Binder Design Problems on a DP-EP Family Protein: An Antibody Fv, One Round at a Time

The target is a DP-EP family protein from Alteromonadaceae; the sequence may be one domain of it: MTTTPPNYNYDVTVDANGAFTITPIDGAPDSPITVSVPNTTITYTLTDNTASNMVFVSPEISDDPNGDLTWQVTNNGKSIVITDSDASKEDHICVKLVAAFVSPDPQIKNDPL
The starting design is an antibody Fv, with VH and VL each numbered sequentially from 1: VH: QVQLQQSDAELVKPGASVKISCKASGYTFTNLLTHWVKQKPEQGLEWIGYIFSDDGDNKYNEKFKGKATLTADKSSSTAYMQLNSLTSEDSAVYFCKMIILLYWGQGTTLTVSS VL: DIVMTQSQKFMSTSLGNRVSVTCKASQNILENVAWFQQKPGQSPKTLIYSTTLRDSGVPDRFTGSGSGTDFTLTINNVQSEDLAEYFCQQEERSPKTFGGGTKLEIK

Computed backbone of the complex, before any changes:
């Protein structure tokens, strides 16, 4: 019997004011996420309703006293993957996602009145 | 057209407090992550802490706990850093960095002189 | 705290050359390094985040590489406007510590 660590997927929409909406995909659990299987991955992907020049950057991960959680930006900035390398006990995933605009000149993108 | 504007340079006496501002102008964001950084000549850059504007979530470098207090006003897209009990060791340039733009403010020079 | 070490405090080069600025972390930080350029009297400017990703508007002659503890900013075809100080920063864990900087000079 082969067991593969879970891979939970979420869609993330960031609106014009910077507010996040996170939607579980294919039965991924609602927040807060609890992980008990080593090498579980949690993937957040920006939706097409998010500005096209927005990317994930360094998140803030809290409540990880054993240092089991790592992160990596993938998909040319459009996804971020959280990995729990050692879940010998249940790990509660407390992640605060952060996104940024990567544009040539933000002043041009957000023309004022 | 979005710019980060920090408050003007300050010259203050030891023991005083100062409040430095950092404002995103030209656009209004209700959820900003702002980092603060200290730079002294020859000593490089030191990370002070961050604050999220929407819920006030924050974290401090232990070195600056009690020295710095971070606040934010999401309605004006402005972050603040108050520095208390100033000494000559607090003389530095202080930068804000608002992550949504990967931008650094222009810096605020603080001079603490007796 | 994670110590970020830039062992080369000064580097000198000629226009058109390639230079590599190195940064070493005291512990594994995966690929969570940013690179900044600071010209005299100016604030830092973001060049690279997440080790390899360029900020918008940064020329492709700036490239980032590395993983784990050893990281490199490579500047190909050095131009006169590249005269600056370059800093790395780890973003893996708070406090988000910086390297001591590398000043690039053009002879």
């Amino acid at each position: 019997m082969t067991t593969t660590p879970p891979n939970y997927n979420y869609d993330v929409t960031v609106d014009a004011n910077g507010a996040f909406t996170i939607t579980p995909i294919d039965g991924a659990p609602d927040s807060p996420i609890t992980v008990s299987v080593p090498n579980t991955t949690i993937t957040y992907t920006l939706t097409d309703n998010t500005a096209s020049n927005m990317v994930f950057v360094s998140p803030e991960i809290s409540d990880d006293p054993n240092g089991d959680l790592t992160w990596q930006v993938t998909n040319n900035g459009k996804s971020i993957v959280i990995t729990d390398s050692d879940a010998s006990k249940e790990d509660h995933i407390c992640v605060k996602l952060v996104a940024a605009f990567v544009s040539p000149d933000p002043q041009i993108k957000n023309d004022p009145l | 057209q979005v710019q980060l504007q920090q408050s003007d340079a300050e010259l203050v006496k030891p023991g005083a407090s100062v409040k430095i501002s950092c404002k995103a102008s030209g656009y209004t964001f209700t959820n900003l992550l702002t980092h603060w950084v200290k730079q002294k000549p020859e000593q490089g850059l030191e990370w002070i802490g961050y604050i999220f504007s929407d819920d006030g979530d924050n974290k401090y470098n232990e070195k600056f706990k009690g020295k710095a207090t971070l606040t934010a006003d999401k309605s004006s897209s402005t972050a603040y850093m108050q520095l208390n009990s100033l000494t000559s060791e607090d003389s530095a340039v202080y930068f804000c960095k608002m992550i949504i733009l990967l931008y650094w403010g222009q810096g605020t020079t603080l001079t603490v002189s007796s | 705290d994670i110590v970020m070490t830039q062992s080369q405090k000064f580097m000198s080069t000629s226009l058109g050359n390639r230079v590599s600025v190195t940064c070493k972390a005291s512990q594994n930080i995966l690929e969570n390094v940013a690179w900044f350029q600071q010209k005299p009297g100016q604030s830092p400017k973001t060049l690279i985040y997440s080790t390899t990703l360029r900020d918008s508007g940064v020329p492709d002659r700036f490239t980032g590489s590395g993983s784990g503890t050893d990281f490199t900013l490579t500047i190909n075809n050095v131009q006169s406007e590249d005269l600056a100080e370059y800093f790395c920063q780890q973003e893996e864990r708070s406090p988000k510590t910086f390297g001591g900087g590398t000043k690039l000079e053009i002879k």
All structures and outcomes here are computed, not measured: they are what a structure prediction model leads us to expect, and real binding may differ.

1. Problem: Take the starting design as the incumbent and make I100P in VH and E92M in VL. VH Ile100, in CDR-H3, pairs backbone to backbone with target Phe101 and rests on its side chain. VL Glu92, in CDR-L3, only grazes target Leu69, Thr70 and Trp71. Rate I100P/E92M as positive, negative or null for affinity.
Solution: Positive, most likely; this design becomes the incumbent. In the model, Pro100 keeps the backbone pairing and also reaches target Ala100, while Met92 now lies against Thr70 and Trp71. VH Phe29 picks up Asn17, Gly18 and Met54 as well. A plausible reason is that a hydrophobic side chain suits Trp71 better than a charged one, though the two mutations are not separated.

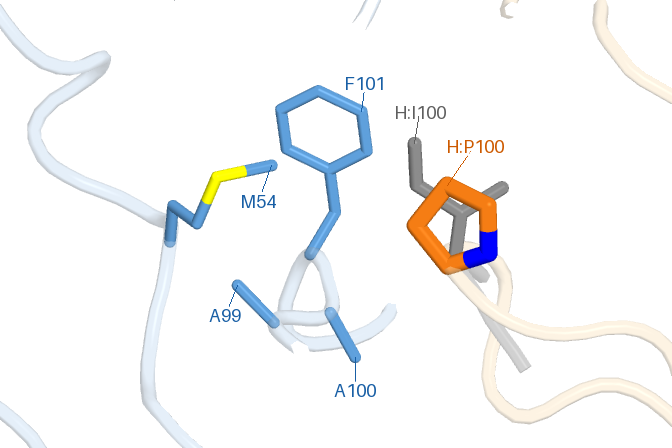
Close-up of VH I100P near target Met54, Ala99, Ala100 and Phe101, with the old side chain gray, the new one orange and the target's residues blue. Throughout, dashed lines are the polar contacts of just the one model drawn; the description keeps to bonds found in a majority of the models.

2. Problem: The next design carries F29L in VH and E31R/M92Q in VL. VH Phe29, in CDR-H1, covers target Ala16, Asn17, Gly18, Met54 and Phe101. VL Glu31, in CDR-L1, hydrogen-bonds to Gln72, and VL Met92 sits on Thr70 and Trp71. Is this variant expected to keep, gain or lose binding to the target?
Solution: Likely to lose binding, so the incumbent stays. Leu29 holds only Asn17, and both Arg31 and Gln92 are left with glancing contacts. VL Arg93 also drops a hydrogen bond to the backbone of Leu69. The smaller, non-aromatic leucine probably covers less of the surface, but any of the three mutations could share the blame.

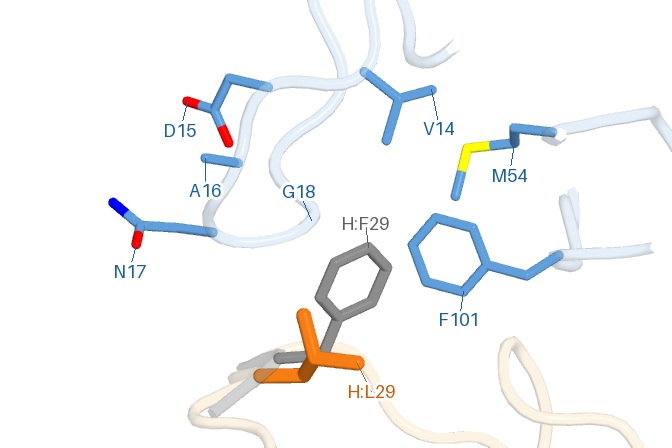
Close-up of VH F29L near target Val14, Asp15, Ala16, Asn17, Gly18, Met54 and Phe101.

3. Problem: Now try D54L/D55W in VH with R93Y in VL. In CDR-H2, VH Asp55 forms a salt bridge with target Lys96, while Asp54 only skirts that lysine. VL Arg93, in CDR-L3, hydrogen-bonds to the backbone of Gly67 and Leu69 and touches Gly67. Would this variant bind the target less well than the incumbent?
Solution: Yes, much less well, by prediction; the incumbent stays. The model cannot place this variant with confidence, so its new contacts cannot be read. One likely factor is charge: two acids near Lys96 give way to hydrophobic side chains that cannot form a salt bridge.

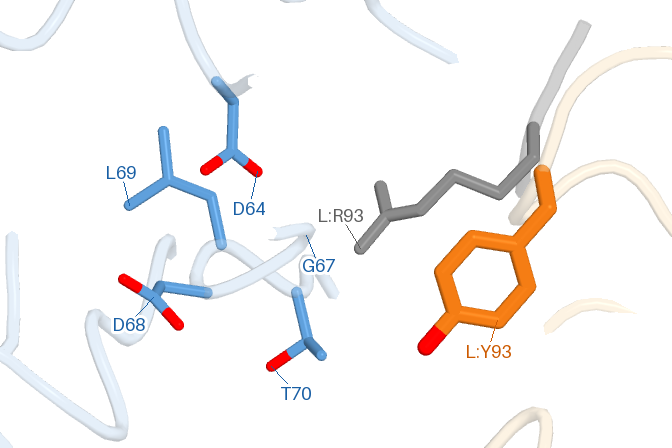
Close-up of VL R93Y near target Asp64, Gly67, Asp68, Leu69 and Thr70.

4. Problem: Consider Y27F/F29Y, both in CDR-H1 of VH. Tyr27 rests on target Phe101, and Phe29 covers Ala16, Asn17, Gly18, Met54 and Phe101. How should this variant be ranked against the incumbent in binding the target?
Solution: Level with it, as far as the model can tell, so the incumbent is unchanged. Phe27 still rests on Phe101, and Tyr29 keeps everything except Ala16. Both mutations preserve an aromatic ring, which is probably why so little changes.

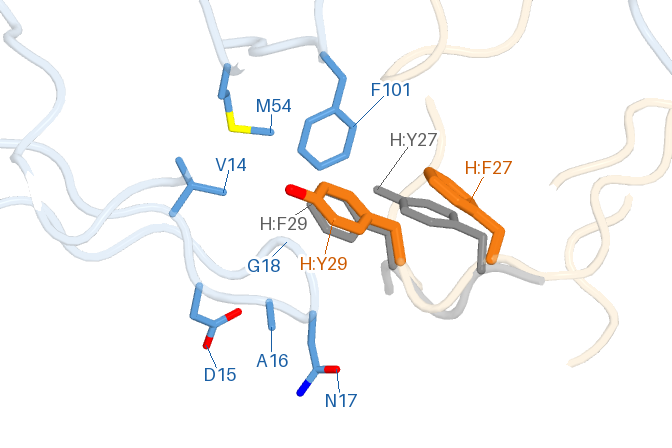
Close-up of VH Y27F and F29Y near target Val14, Asp15, Ala16, Asn17, Gly18, Met54 and Phe101.

5. Problem: This design combines L33K/Y50F in VH with Y49F in VL. VH Leu33, in CDR-H1, rests on target Val98, and VH Tyr50, in CDR-H2, lies against Glu60. VL Tyr49, in the framework, touches Val55 and Val57. Rate the set as positive, negative or null for affinity.
Solution: Positive, most likely, and it becomes the incumbent. Lys33 keeps Val98 and gains a salt bridge with Glu60. Phe50 stays against Glu60, and Phe49 adds Val102. VL Glu31 gains packing on Gln72, while VL Glu91 loses its packing on Ser58. Opposite charges meeting at Glu60 offer a likely reason, though the three mutations arrive together.

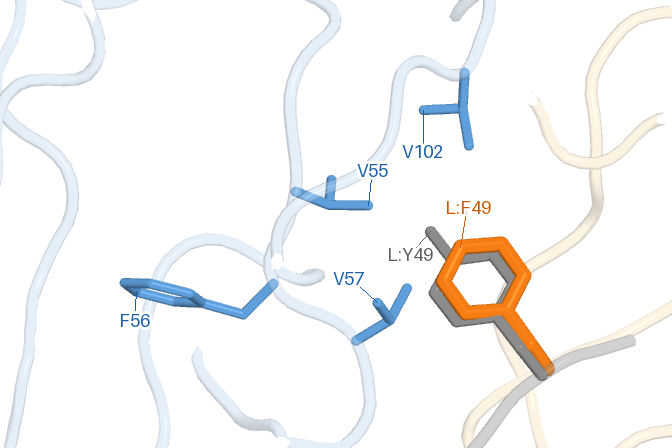
Close-up of VL Y49F near target Val55, Phe56, Val57 and Val102.

6. Problem: Next come N31G in VH and E31Q/D55N in VL. VH Asn31, in CDR-H1, has no lasting contact with the target. VL Glu31 lies against Gln72, and VL Asp55, in CDR-L2, just brushes Phe101 and Val102. Should we expect this variant to keep, gain or lose binding to the target?
Solution: Likely to lose binding; the incumbent stays. Yet Gln31 now hydrogen-bonds to Gln72, VH Thr30 gains a hydrogen bond to the backbone of Asn17, and Gly31 and Asn55 behave much like the residues they replace. The modelled contacts do not explain the drop.

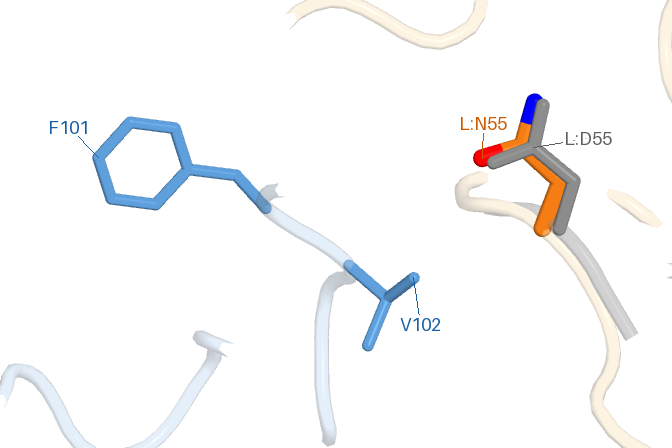
Close-up of VL D55N near target Phe101 and Val102.

7. Problem: Take T30I/N31G/L101F in VH with D55N in VL. VH Thr30, in CDR-H1, only brushes target Asn17. VH Asn31 and VH Leu101, the latter in CDR-H3, have no steady contact, and VL Asp55 grazes Phe101 and Val102. Would this variant bind the target less well than the incumbent?
Solution: No, it would be expected to bind better, and it becomes the incumbent. Ile30 pairs with Asn17 through the backbone and packs against it. The other three new residues add little direct contact, but VH Tyr103 settles on Asp105 and Pro106, and VL Ser56 reaches Pro104. VH Phe29 lets go of Val14, and VH Pro100 of Ala100. The bulkier Ile30 may help by covering Asn17, but no variant tests it alone.

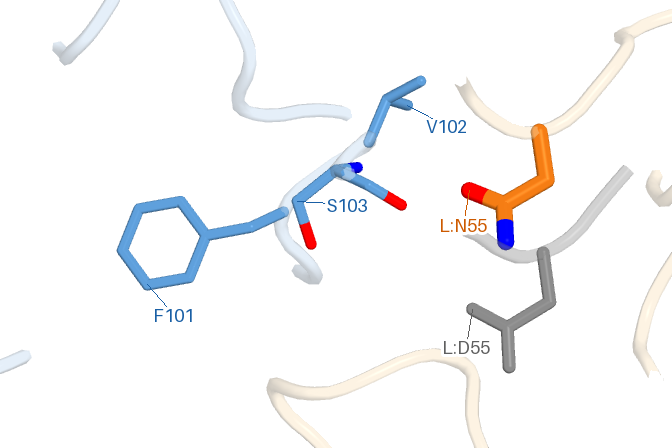
Close-up of VL D55N near target Phe101, Val102 and Ser103.

8. Problem: This time I30M in VH joins N32D/L53A/S56I in VL. VH Ile30 pairs with and packs on target Asn17. VL Asn32, in CDR-L1, packs on Trp71 and hydrogen-bonds to its backbone. In CDR-L2, Leu53 rests on Asn76 and Ser56 on Val102, Ser103 and Pro104. Where does this variant rank against the incumbent in binding the target?
Solution: Below it, by prediction, so the incumbent stays. Met30 keeps only the backbone pairing, Asp32 turns its hydrogen bond to Ser58, Ala53 loses Asn76, and Ile56 gives up Pro104. In VH, Asp54 replaces Asp57 as a salt-bridge partner of Lys96. Alanine is probably too small to hold Asn76, but the share of each mutation is unknown.

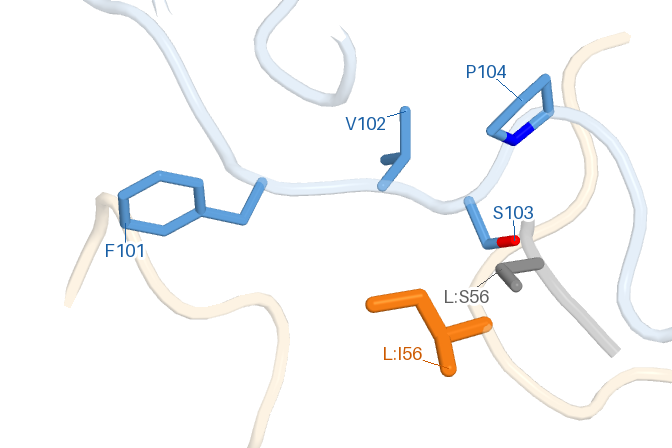
Close-up of VL S56I near target Phe101, Val102, Ser103 and Pro104.

9. Problem: Make L32S/K33V in CDR-H1 of VH. Leu32 has no steady contact with the target, while Lys33 packs on Glu60 and Val98 and forms a salt bridge with Glu60. Is the pair positive, negative or null for affinity?
Solution: Negative, most likely; the incumbent stays. Val33 still touches Val98 but loses Glu60 altogether, and Ser32 is as detached as Leu32 was. The likely reason is that uncharged valine cannot answer the charge on Glu60, though L32S could also contribute indirectly.

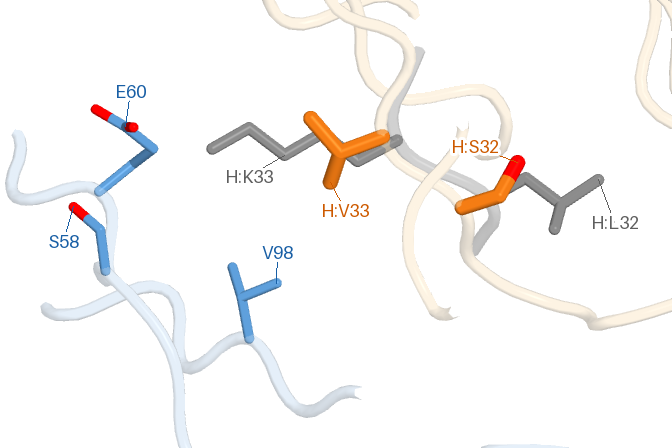
Close-up of VH L32S and K33V near target Ser58, Glu60 and Val98.

10. Problem: Now F52L in VH meets N32D/S50D/E91Y in VL. VH Phe52, in CDR-H2, spans target Glu60, Lys96 and Val98. VL Asn32 holds Trp71 by packing and a hydrogen bond to its backbone. VL Ser50, in CDR-L2, skims Val73, and VL Glu91, in CDR-L3, hydrogen-bonds to Ser58 through its own backbone. Does this variant keep, gain or lose binding to the target?
Solution: Likely to lose a great deal of binding; the incumbent stays. The model finds no trustworthy placement for the variant, so there are no new contacts to interpret. Leucine offers less surface than phenylalanine, which may matter at position 52, but four mutations together leave the cause open.

11. Problem: Try E31Q/T51N in VL. Glu31 packs on target Gln72 and hydrogen-bonds to it through its own backbone, while Thr51, in CDR-L2, has no steady contact. Would this variant bind the target less well than the incumbent?
Solution: No, about as well, according to the model, and the incumbent is kept. Gln31 repeats both contacts with Gln72, and Asn51 remains detached. Glutamine is close to glutamate in size, and the hydrogen bond comes from the backbone, so losing the charge probably costs little here.

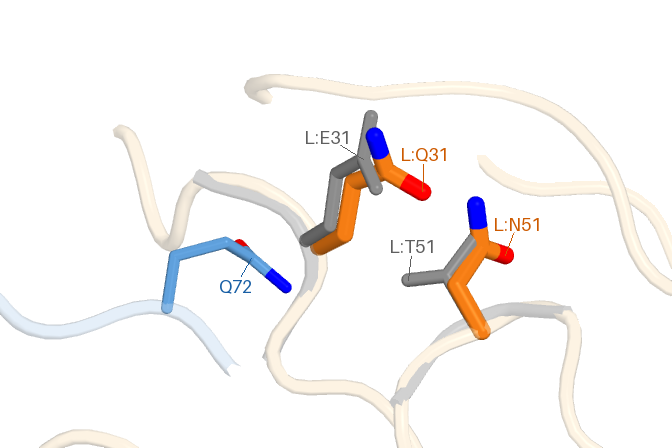
Close-up of VL E31Q and T51N near target Gln72.

12. Problem: Pair F50Y in VH with M92Q in VL. VH Phe50 lies against target Glu60, and VL Met92 packs on Thr70 and Trp71. How does this variant rank against the incumbent in binding the target?
Solution: Below it, by prediction; the incumbent stays. Tyr50 gains a hydrogen bond to Glu60, but Gln92 merely skims Thr70 and Trp71. Contacts also disappear between VH Ile99 and Val57, VL Glu31 and Gln72, and VL Arg93 and the backbone of Gly67. Polar glutamine is probably a poorer neighbor for Trp71 than methionine, and the extra hydrogen bond does not make up the difference.

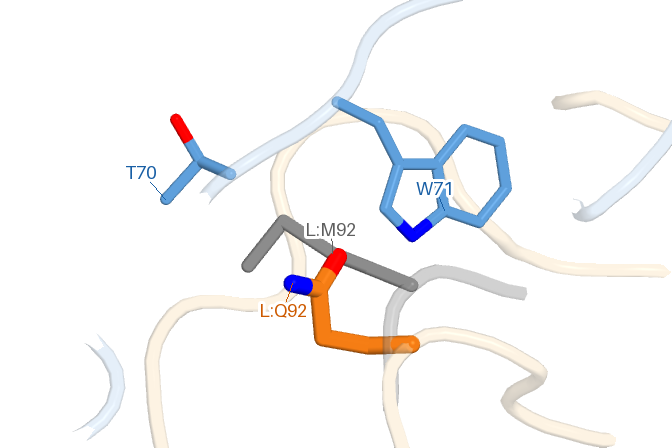
Close-up of VL M92Q near target Thr70 and Trp71.

13. Problem: In VH, make D55H/P100S. Asp55 forms a salt bridge with target Lys96, and Pro100 packs on Phe101 while pairing with it backbone to backbone. Rate the pair as positive, negative or null for affinity.
Solution: Strongly negative, most likely; the incumbent stays. His55 still touches Lys96, but without the salt bridge. Ser100 loses Phe101 and packs on Val57 instead, while VH Ile99 leaves Val98 and VH Tyr103 leaves Asp105. Histidine has no negative charge to offer Lys96, a likely part of the loss alongside the missing Phe101 pairing.

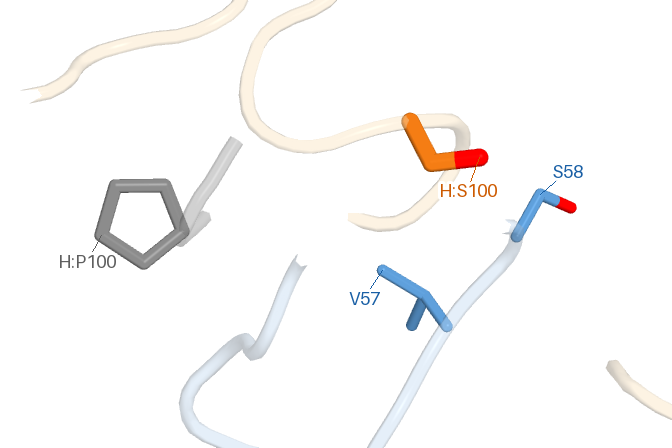
Close-up of VH P100S near target Val57 and Ser58, with the old binder laid onto the new pose.

14. Problem: This design has F52L/L102F in VH and S56A/K96R in VL. VH Phe52 spans target Glu60, Lys96 and Val98, and VH Leu102, in CDR-H3, packs on Ala100 and Val102. VL Ser56 touches Val102, Ser103 and Pro104, and VL Lys96, in CDR-L3, forms a salt bridge with Glu60. Is binding to the target expected to be kept, gained or lost?
Solution: Likely to be lost, and by a wide margin; the incumbent stays. The whole pose shifts. Leu52 barely reaches target Lys96, Phe102 trades Val102 for Val57, and Ala56 keeps only Ser103. VH Tyr103 loses Asp105 and Pro106. VL Arg96 preserves the salt bridge, as its positive charge would suggest, so the trouble probably lies with the other mutations.

15. Problem: Four VL mutations come together: L30V/N55Y/S56Q/R93P. Leu30, in CDR-L1, packs on target Thr70. Asn55 brushes Phe101, Val102 and Ser103, Ser56 packs on Val102, Ser103 and Pro104, and Arg93 hydrogen-bonds to the backbone of Gly67 and Leu69. Would this variant bind the target less well than the incumbent?
Solution: Yes, less well, by prediction; the incumbent stays. Val30 adds Trp71, Tyr55 packs on Val102, Ser103 and Pro104 and hydrogen-bonds to the backbone of Ser103, and Gln56 pairs with Val102 through the backbone. Pro93, however, touches nothing steadily, and VH Tyr103 swaps Asp105 and Pro106 for Pro104. Proline's side chain cannot replace arginine's hydrogen bonds, which may outweigh the gains.

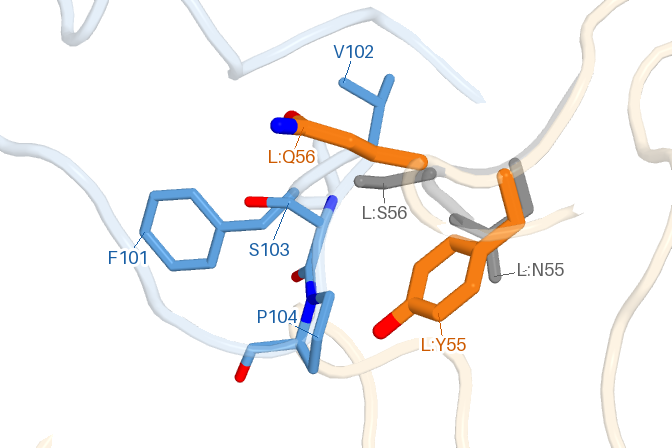
Close-up of VL N55Y and S56Q near target Phe101, Val102, Ser103 and Pro104.

16. Problem: Combine I99R/L102Q in VH with S56Y/R93K in VL. VH Ile99, in CDR-H3, packs on target Val57 and Val98, and VH Leu102 on Ala100 and Val102. VL Ser56 touches Val102, Ser103 and Pro104, and VL Arg93 hydrogen-bonds to the backbone of Gly67 and Leu69. How should this variant be ranked against the incumbent in binding the target?
Solution: Far below it, by prediction; the incumbent stays. The pose shifts. Arg99 keeps only Val98, Gln102 exchanges its packing for a hydrogen bond to the backbone of Phe101, Tyr56 drops Val102, and Lys93 finds no steady partner. Charged and polar side chains probably suit the hydrophobic patch of Val57, Val98, Ala100 and Val102 poorly.

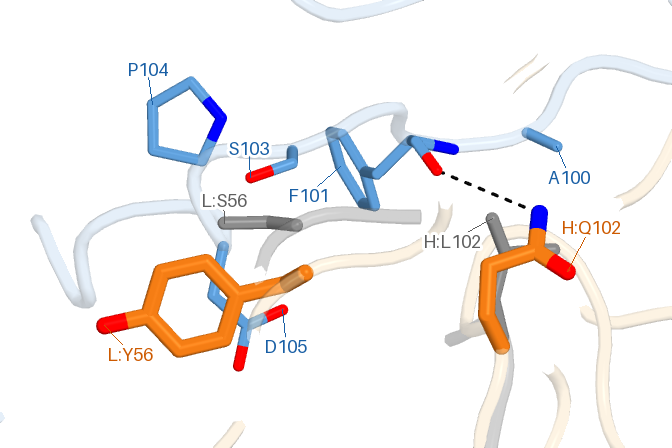
Close-up of VH L102Q and VL S56Y near target Ala100, Phe101, Ser103, Pro104 and Asp105, with the old binder laid onto the new pose.

17. Problem: Make F29Y/D55P in VH and L53I in VL. VH Phe29 packs on target Asn17, Gly18 and Phe101, VH Asp55 forms a salt bridge with Lys96, and VL Leu53 rests on Asn76. Is this set positive, negative or null for affinity?
Solution: Strongly negative, most likely; the incumbent stays. Tyr29 keeps its contacts and adds Met54, but Pro55 only grazes Lys96 and Ile53 only brushes Val73, Asn76 and Gly77. VL Met92 also loses Trp71. Proline carries no charge to pair with Lys96, which is the likeliest reason, though L53I may contribute.

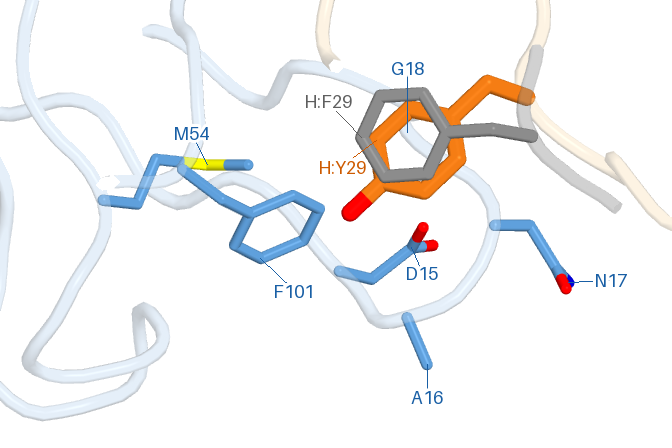
Close-up of VH F29Y near target Asp15, Ala16, Asn17, Gly18, Met54 and Phe101.

18. Problem: The last design joins Y103R in VH to N32R/N55Y/E91Y in VL. VH Tyr103, in CDR-H3, packs on target Asp105 and Pro106. VL Asn32 packs on Trp71 and hydrogen-bonds to its backbone, VL Asn55 grazes Phe101, Val102 and Ser103, and VL Glu91 hydrogen-bonds to Ser58 through its own backbone. Will this variant keep, gain or lose binding to the target?
Solution: Likely to lose much of its binding; the incumbent stays. Arg32 holds Trp71 and gains a salt bridge with Asp111, and Tyr91 gathers Trp71, Asp111, Pro112 and Leu113. But the pose shifts, Arg103 has no steady contact, and the salt bridge from VH Asp57 to Lys96 is gone. The new contacts near the end of the target chain apparently do not repay what is lost elsewhere.

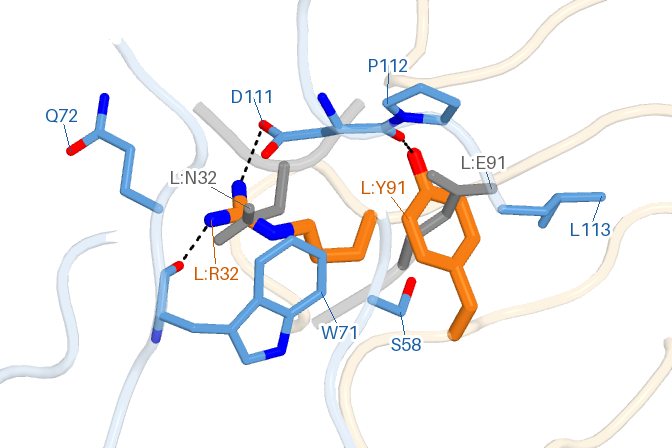
Close-up of VL N32R and E91Y near target Ser58, Trp71, Gln72, Asp111, Pro112 and Leu113.

The best design overall is therefore the one from problem 7, predicted to bind far better than the starting design. It carries T30I/N31G/L33K/Y50F/I100P/L101F in VH and Y49F/D55N/E92M in VL: VH: QVQLQQSDAELVKPGASVKISCKASGYTFIGLKTHWVKQKPEQGLEWIGFIFSDDGDNKYNEKFKGKATLTADKSSSTAYMQLNSLTSEDSAVYFCKMIPFLYWGQGTTLTVSS VL: DIVMTQSQKFMSTSLGNRVSVTCKASQNILENVAWFQQKPGQSPKTLIFSTTLRNSGVPDRFTGSGSGTDFTLTINNVQSEDLAEYFCQQEMRSPKTFGGGTKLEIK

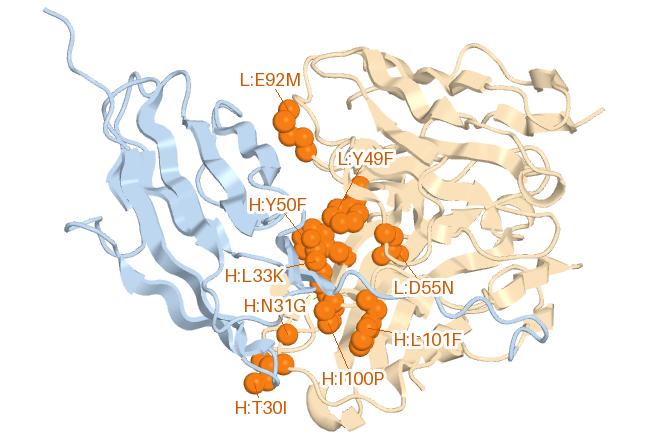
The whole final complex, with the target pale blue, the binder pale orange and the side chains that differ from the start shown as orange spheres.

What does this target want from a binder? The predictions favor matching its charges first. Target Lys96 wants acid from CDR-H2: every design that replaces VH Asp55 is predicted to fall far, though always with other mutations aboard. Target Glu60 wants positive charge, supplied by VH Lys33 and VL Lys96; arginine at VL 96 keeps the bridge, but only within a losing set.

Around these charges, the predictions favor hydrophobic cover. VH 29 wants an aromatic ring, with phenylalanine and tyrosine about equal. VH Phe52 looks worth keeping, since leucine appears there only in designs that fall far. Ile99, Pro100 and Leu102 of VH suit the stretch from Val98 to Val102, where polar or charged replacements accompany large losses. VH Ile30 and Tyr103 extend the cover to Asn17 and to Asp105 and Pro106. In VL, methionine at 92 suits Trp71, and both returns to glutamine fare worse.

Some VL positions reward restraint. Arg93 holds the backbone of Gly67 and Leu69, and tyrosine, proline and lysine there all come with losses. Small Ser56 outlasts isoleucine, alanine, glutamine and tyrosine, again in mixed company. Position 31 accepts glutamine in one design, while arginine there appears only in a weaker one.

Avoid, then, removing the acid facing Lys96, putting charge into the hydrophobic patch, or counting new contacts as proof of progress: several designs gain contacts and are still predicted to bind less well. Since every design here changes at least two residues, these are leanings, not isolated effects.